Biochemist: Which surface does this minibinder cover on its target, a DUF433 domain-containing protein from Rubrobacteraceae?

The target, possibly one domain of the protein, is: MATKGRPFTVRLRPEVERRLEEEARRTRRPKTVMLEALADEALRMRRFPGIGFRGPEHDRRAWVMGTGLDVWELIELHRDGGESILENHPISRRQLGVALAYYGEYSEEIDRHLQENDRTPEEWHEMYPGVIPPPGTETAG

The starting binder, 74 residues long, is: GEREAALRAFFAYFYDGFRRQVDNSREFLRAPSDVDAVIDRIRRKKYSRRILRFFEFLRDRGLYDEYVEFVERQ

Structure prediction before any mutation:
Amino acid sequence: MATKGRPFTVRLRPEVERRLEEEARRTRRPKTVMLEALADEALRMRRFPGIGFRGPEHDRRAWVMGTGLDVWELIELHRDGGESILENHPISRRQLGVALAYYGEYSEEIDRHLQENDRTPEEWHEMYPGVIPPPGTETAG
Amino acid sequence: GEREAALRAFFAYFYDGFRRQVDNSREFLRAPSDVDAVIDRIRRKKYSRRILRFFEFLRDRGLYDEYVEFVERQ
Repeated sequence: MATKGRPFTVRLRPEVERRLEEEARRTRRPKTVMLEALADEALRMRRFPGIGFRGPEHDRRAWVMGTGLDVWELIELHRDGGESILENHPISRRQLGVALAYYGEYSEEIDRHLQENDRTPEEWHEMYPGVIPPPGTETAG
Repeated sequence: GEREAALRAFFAYFYDGFRRQVDNSREFLRAPSDVDAVIDRIRRKKYSRRILRFFEFLRDRGLYDEYVEFVERQ
């Protein structure tokens, strides 16, 4: 984690400060923490047009607006299917391009999400050995 | 029971990724009537290996029909 930059003071317009306070209370975060989070997301959205952020405050995720996919999901799909995903999925070249650009800048973030979601069905079976049938147990019906 | 709840948690874990990649997940499963047809479509359409592996697992374990039923209730 990088150290924080130089401190500065800002005086917000009353309406903006009120909205910030409301958001801080809603998310149970200090106003200063909330301001930094909001600014970071907004600056990323400006740098990567078409990327938005969604999810609960403790697990905000970059997503490709106009699709149903987070950036990490689109990166997974592209890794597995290559450029052919543009022909088979409702994803434009521009949307793929911005996701790849975002990934290039925030690879540690995206790689973490990929890792969180790589649990295999076999690993699930090992956790619950009496629940999932053994291999070769096909339904007769 | 605990077995049914564990199975639902298993299905839910993989359902989230599936529904995000497949615009109409119920229709996707209903149109092909069996898991082999679904697997062939997943391969042709170049869905992720995570989704392919999941449906192959369902086929190998006889769980496909139970998964379809789970999806219908979502």

Structural biologist: It covers an acidic stretch around target D70, E73, E76 and D80, the neighbouring N88 and H89, and a hydrophobic patch running from P121 and W124 to V131, I132 and a string of prolines. All structures and binding effects here are model predictions, so experiments might show otherwise.

Biochemist: Binder L7 rests on target V131, F10 on P121, W124 and I132, and R61 on P134 and P135 while hydrogen-bonding to the P133 backbone. Would you expect L7F+F10Y+R61M to destabilise the complex?

Structural biologist: Yes, it is likely destabilised severely. No reliable binding mode emerges. Crowding the hydrophobic patch or losing the arginine's bond could be responsible, but the edits can't be separated.

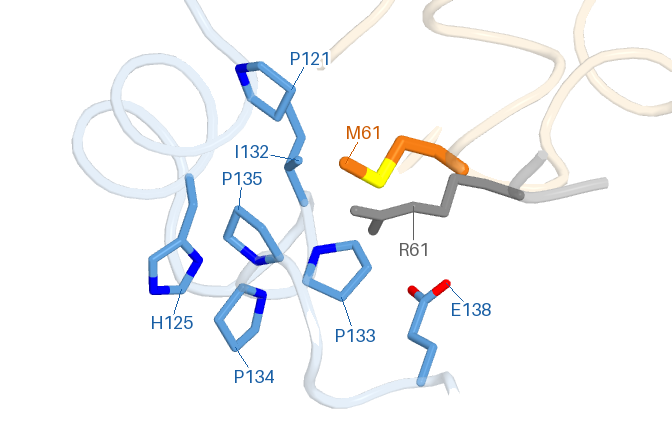
Binder R61M near target P133, P134 and P135, with the old side chain gray, the new one orange and target residues blue. Throughout, dashed lines are the polar contacts of just the one model drawn; the discussion ignores those that don't recur across predictions.

Biochemist: Binder D23 grazes target P90, while K45 lies against N88 and makes a backbone hydrogen bond with H89. Does D23P+K45R hold on as well as before?

Structural biologist: Yes, about as well in the prediction, so the starting sequence remains the working design. Proline still grazes target P90, and arginine keeps N88 but loses the H89 bond, apparently at little cost.

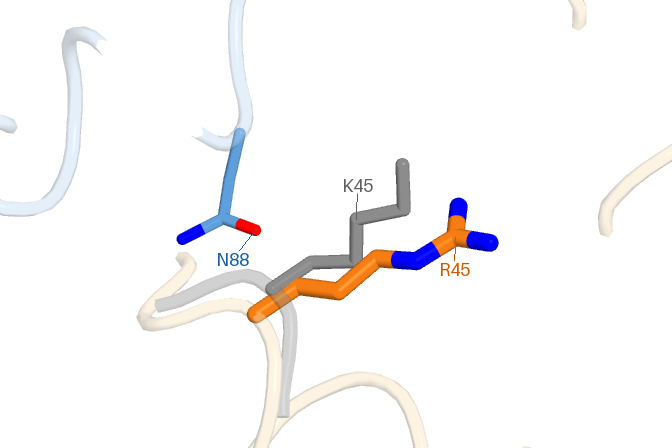
Binder K45R beside target N88.

Biochemist: Binder L7 touches target V131, R49 forms a salt bridge with D80, and R53 leans on T120 and P121. Any binding penalty from L7H+R49M+R53Q?

Structural biologist: Yes, a large predicted penalty, and the mutant can't be placed with confidence. Removing positive charges from a binder facing an acidic surface may hurt, as may putting polar histidine against valine.

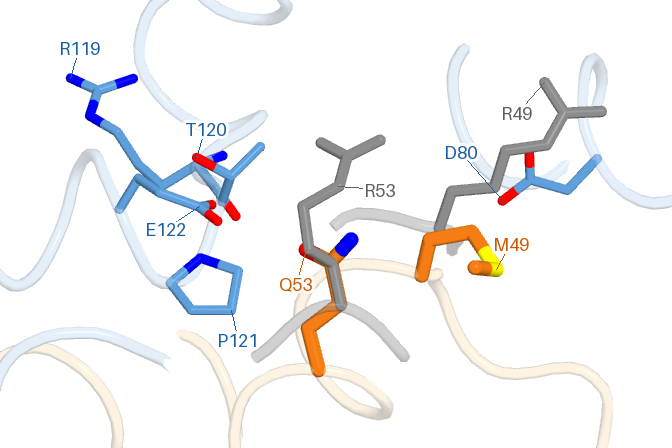
Binder R53Q and R49M with target D80, T120 and P121.

Biochemist: Binder R3 brushes target V131, K46 skims the surface around S84 and N88, and L63 sits on P133. What is the expected affinity change for R3T+K46S+L63V?

Structural biologist: A large decrease, with no dependable structure for the complex. Valine may be too short to reach target P133, but such modest contacts hardly explain the loss.

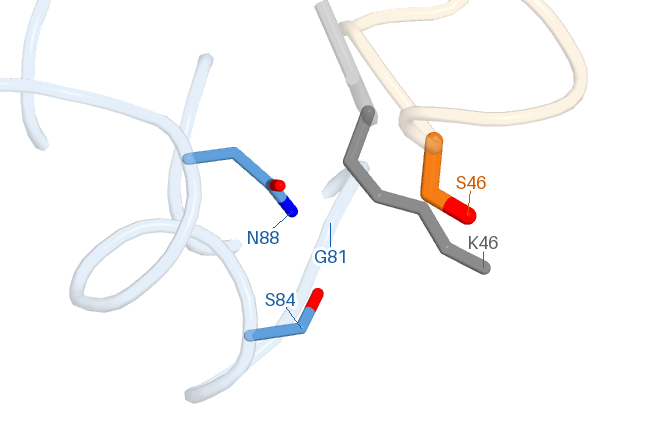
Binder K46S near target G81, S84 and N88, with the mutant overlaid on the earlier pose.

Biochemist: Binder F14 touches target T120, P121 and W124, R49 pairs with D80, and F57 touches P121, E122 and I132. Would you expect F14Y+R49K+F57Y to destabilise the complex?

Structural biologist: No, it is likely stabilised, and this becomes the working design. Binder Y14 hydrogen-bonds to the target backbone at R119, Y57 does so at P133, and the unchanged Y13 gains bonds at D118 and R119. Lysine stays against target D80 without the salt bridge. The added hydroxyls probably help by satisfying exposed backbone while the rings still cover proline.

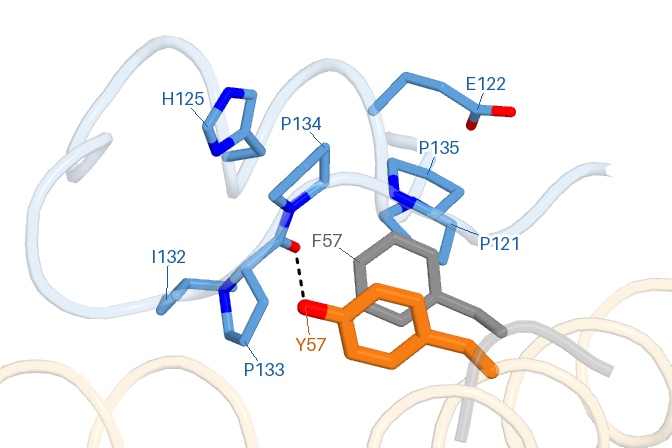
Binder F57Y among target P121, I132, P133 and P135.

Biochemist: Binder K46 now has a backbone hydrogen bond with target H89, R59 has no lasting contact, and L63 just reaches P133. Does K46S+R59S+L63Y hold on as well?

Structural biologist: Yes, predicted binding is about equal, so it isn't carried forward. Binder S46 adds hydrogen bonds to target S84 and N88. Binder Y63 bonds to the V131 backbone and covers P133, which binder Y57 no longer rests on, so gains and losses may cancel.

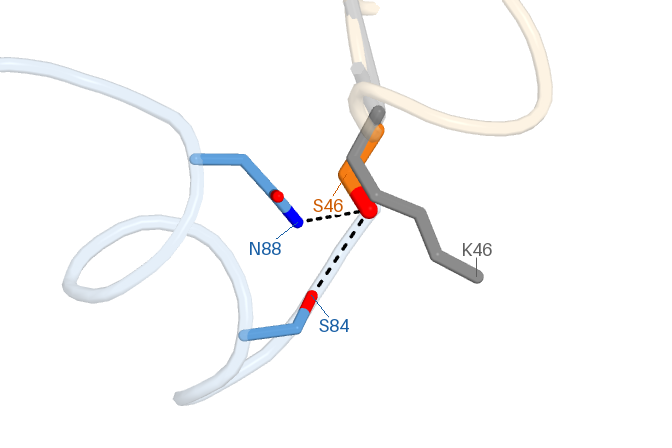
Binder K46S with target S84 and N88.

Biochemist: Binder R3 touches target V131, and Y47 touches H89. Binder Y13 lies against target N117, R119 and W124, bonding to the backbone of E116, D118 and R119. Any penalty from R3P+Y13I+Y47A?

Structural biologist: Yes, a penalty is predicted. Proline keeps target V131, but isoleucine retains only W124, and alanine gives up H89. Binder A9 also leaves target W124. Losing the tyrosines' bonds and packing probably outweighs new contacts from binder K46 and S48.

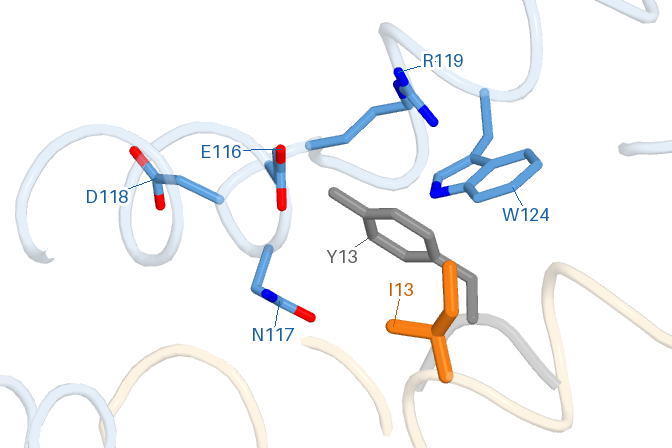
Binder Y13I beside target E116 to R119 and W124.

Biochemist: Binder A6 sits against target Y128 and V131, A12 has no stable contact, and K46 has its backbone bond with H89. What is the expected affinity change for A6P+A12G+K46N?

Structural biologist: An increase, making this the working design. Proline keeps the same partners, glycine stays out of contact, and asparagine trades the target H89 bond for one to S84. Proline's ring may fit the hydrophobic patch more snugly, or asparagine may suit the polar edge, but neither is tested alone.

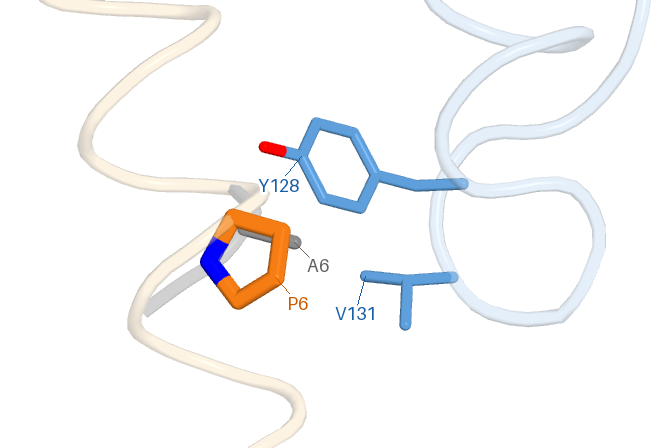
Binder A6P against target Y128 and V131.

Biochemist: Binder F10 nestles among target P121, W124 and I132, and Y13 bonds to the backbone around D118. Would you expect F10L+Y13M to destabilise the complex?

Structural biologist: Yes, the predicted destabilisation is large, leaving no credible docked arrangement. Methionine can't reproduce the hydroxyl's bonds, and removing both rings may leave target W124 poorly covered.

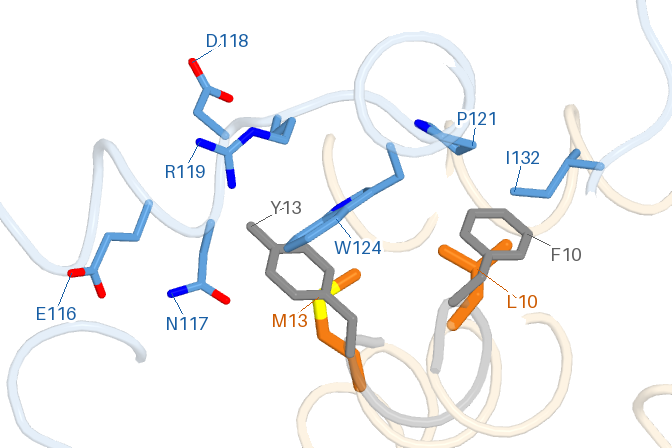
Binder Y13M and F10L with target D118, R119, P121, W124 and I132.

Biochemist: Binder R3 only skims target G130 and V131, while Y13 has those backbone bonds and its W124 contact. Does R3H+Y13L hold on as well?

Structural biologist: No, it is predicted to hold far less well, and its placement is uncertain. Since the arginine touches so little, I suspect the lost tyrosine, whose hydrogen bonds leucine can't supply.

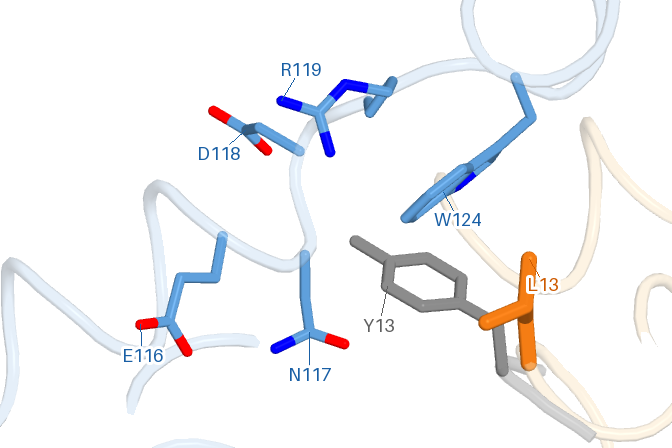
Binder Y13L near target E116 to R119 and W124.

Biochemist: Binder F10 contacts target P121, W124 and I132, and R44 brushes N88. Any penalty from F10M+R44A?

Structural biologist: None; it's a predicted bonus, and both edits join the working design. Methionine keeps the ring's partners, and alanine still brushes target N88. Binder Y14 gains contact with target W124, and binder K45 a backbone bond with N88. Flexible methionine may let its neighbours settle, though the alanine could contribute too.

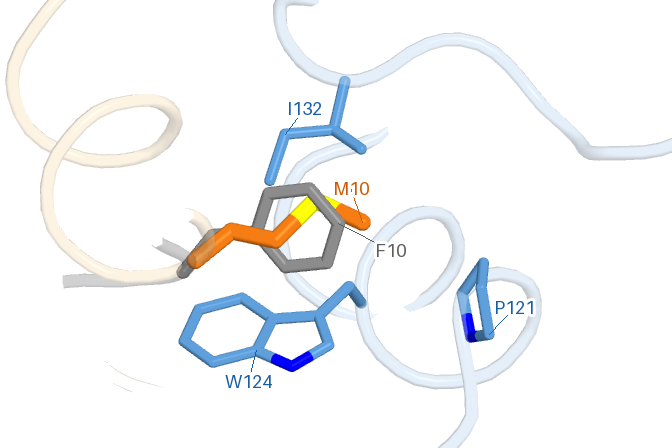
Binder F10M among target P121, W124 and I132.

Biochemist: Binder S25, R26 and D34 make no sustained contact with the target. What is the expected affinity change for S25L+R26K+D34T?

Structural biologist: An increase, so this is now the working design. The new residues also stay off the target, although binder N46 gains contact with target G81. The contacts don't really explain it; an effect on the binder's own fold is possible.

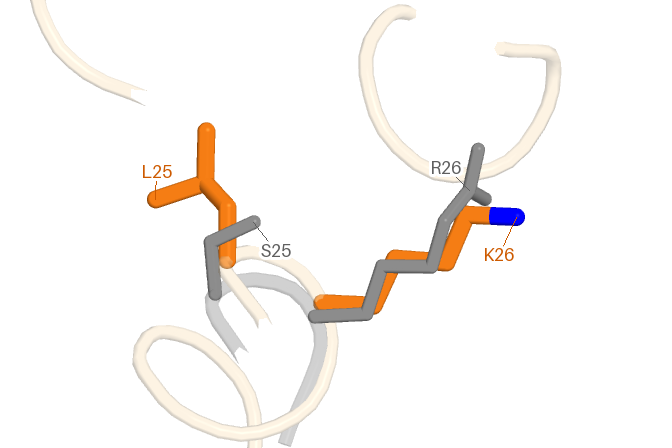
Binder S25L and R26K, with no target residue near enough to draw.

Biochemist: Binder Y13 bonds along the target backbone from E116 to R119, S48 touches E76, and D60 pairs backbone to backbone with T139. Would you expect Y13L+S48G+D60A to destabilise the complex?

Structural biologist: Yes, it is likely much less stable, with no trustworthy pose. Losing the tyrosine is again a plausible cause, and glycine might also loosen the binder's loop.

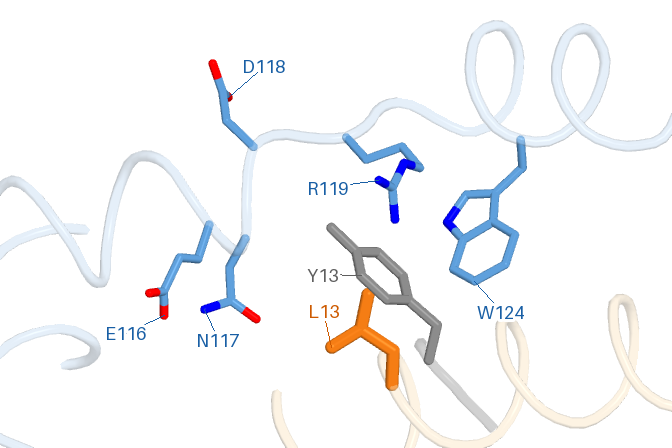
Binder Y13L with target N117, D118, R119 and W124.

Biochemist: Binder Y14 and Y57 bond to the target backbone at R119 and P133, and K45 has backbone bonds with N88 and H89. Does Y14F+K45R+Y57F hold on as well?

Structural biologist: No, its modelled hold is far weaker. Both phenylalanines still find hydrophobic partners, and arginine keeps the backbone bonds, but the hydroxyl bonds vanish and binder M10 loses target P121. That supports a role for the hydroxyls, although K45R may share the blame.

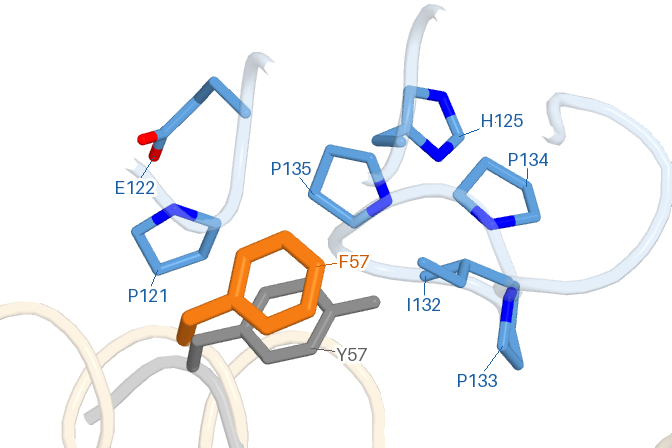
Binder Y57F beside target P121, I132, P133 and P135.

Biochemist: Binder R3 and L7 lightly touch target V131 and I132 respectively, and K49 lies against D80 with a backbone bond. Any penalty from R3F+L7F+K49N?

Structural biologist: Yes, a heavy one is predicted. Binder F7 settles onto target V131, I132 and P133, but F3 and N49 have no lasting contacts. The binder shifts, losing packing against target E73, G81 and N88. Extra bulk on one side may prise away the other, just as its hold on target D80 goes.

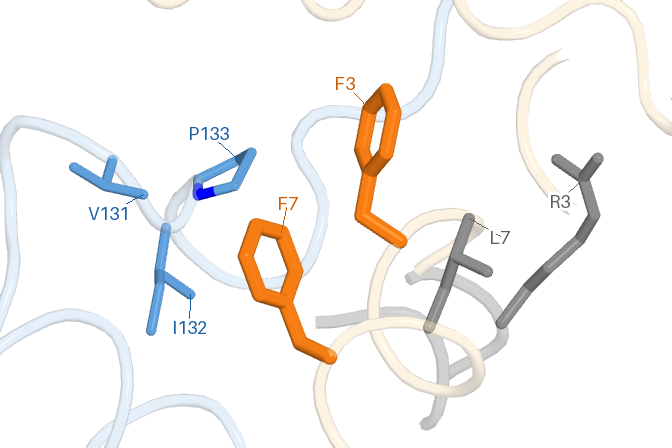
Binder L7F and R3F near target V131, I132 and P133, with the old binder overlaid on the new pose.

Biochemist: Binder L7 grazes target I132, and K45 engages N88 and H89. Binder R20 forms salt bridges with target D70 and E73, close to the target's positive R54. What is the expected affinity change for L7R+R20I+K45I?

Structural biologist: A steep decrease, and no convincing complex. The chemistry looks mismatched: charge arrives at the hydrophobic patch, while isoleucines face polar surfaces and can't form salt bridges.

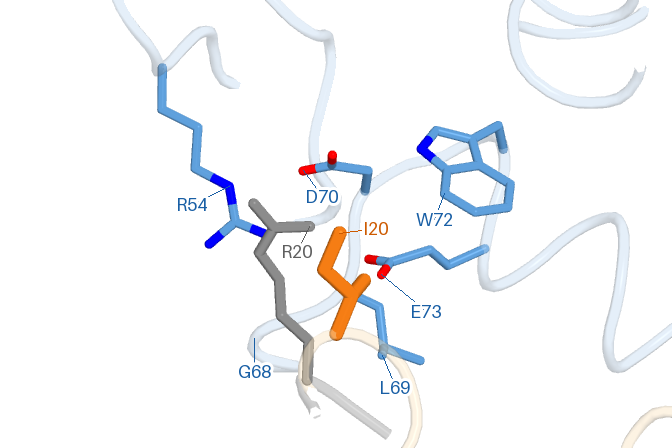
Binder R20I near target R54, D70 and E73, with the mutant overlaid on the earlier pose.

Biochemist: Binder A44 brushes target N88, K49 contacts D80, and R61 lies on P133 while hydrogen-bonding with T137 and T139. Would you expect A44S+K49H+R61H to destabilise the complex?

Structural biologist: Yes, it is likely destabilised. Binder S44 and H49 keep the existing contacts, but H61, still on target P133, bonds to the P134 backbone instead. Some packing on target G81, P121 and W124 goes too. Histidine may lack the reach to hold the target's tail.

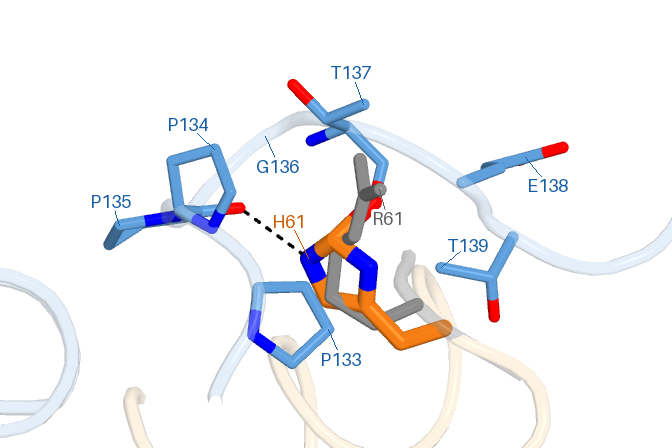
Binder R61H alongside target P133 to T139.

Biochemist: Binder R3 skims target V131, while Y13 and Y14 both touch W124 and bond to the R119 backbone. Does R3P+Y13V+Y14P hold on as well?

Structural biologist: No, far less well by prediction, with no settled binding mode. Both rings and their hydroxyls disappear, and a proline in mid-helix probably distorts the binder's first helix.

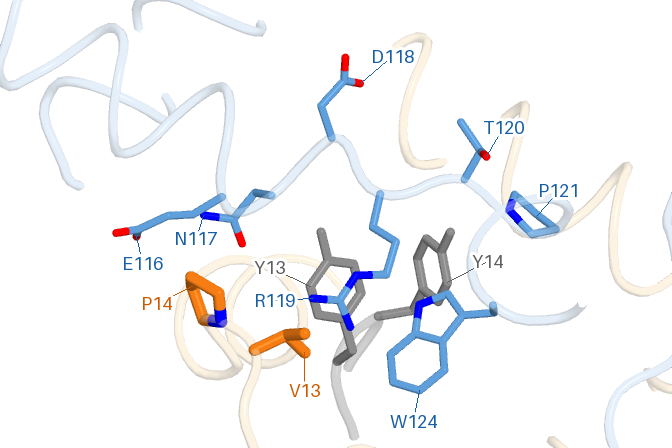
Binder Y13V and Y14P near target R119, P121 and W124, with the mutant overlaid on the earlier pose.

Biochemist: Binder K45 bonds with target N88 and H89, K49 with D80, and R61 with T137 and T139. Any penalty from K45R+K49R+R61H?

Structural biologist: Yes, a large computed penalty. Binder R49 regains the salt bridge to target D80, but R45 loses its backbone bonds and H61 again switches to target P134. The salt bridge apparently can't make up for those changes.

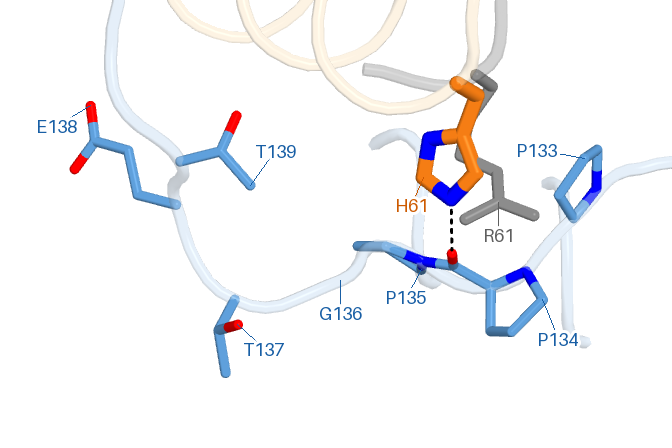
Binder R61H with target P133, P134, T137 and T139.

Biochemist: Which design comes out best overall?

Structural biologist: The one combining F14Y+R49K+F57Y, A6P+A12G+K46N, F10M+R44A and S25L+R26K+D34T. It is predicted to bind far better than the start, with a confidently modelled interface.

Its sequence is: GEREAPLRAMFGYYYDGFRRQVDNLKEFLRAPSTVDAVIDRIRAKNYSKRILRFFEYLRDRGLYDEYVEFVERQ

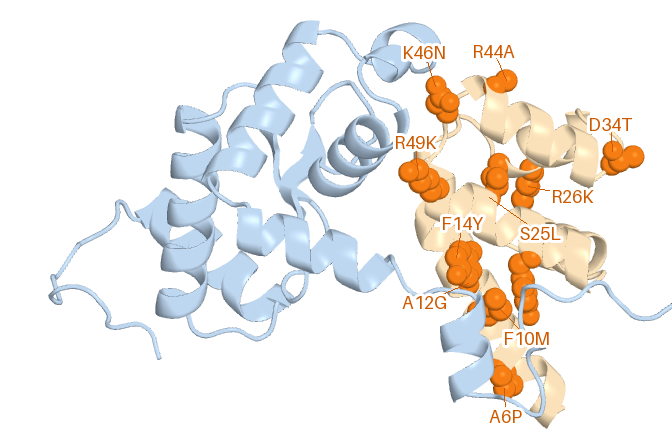
The whole final complex, with the target pale blue, the binder pale orange and side chains that differ from the start as orange spheres.

Biochemist: So what does this target want from a binder?

Structural biologist: The predictions favour tyrosines that combine packing with hydrogen bonds to exposed target backbone: binder Y13 and Y14 beside target R119 and W124, and binder Y57 at P133. Every mutant replacing Y13 fares worse, though always alongside other edits. Nearby, nonpolar binder P6, A9, M10 and L63 cover the hydrophobic patch, and position 10 needn't be aromatic.

On the acidic side, they favour keeping binder R20 against target D70 and E73, and the unedited binder R50 against E76. Lysine suffices at binder position 49, even without a salt bridge. Binder K45 and a small polar residue at 46 suit the edge around target S84, N88 and H89, while the long binder R61 reaches the target's tail.

They disfavour stripping those tyrosine hydroxyls, shortening binder R61, putting rings or charge at binder position 7, making the polar contacts hydrophobic, or placing proline in the middle of the first helix. Because the edits come in groups, each of these preferences remains an inference.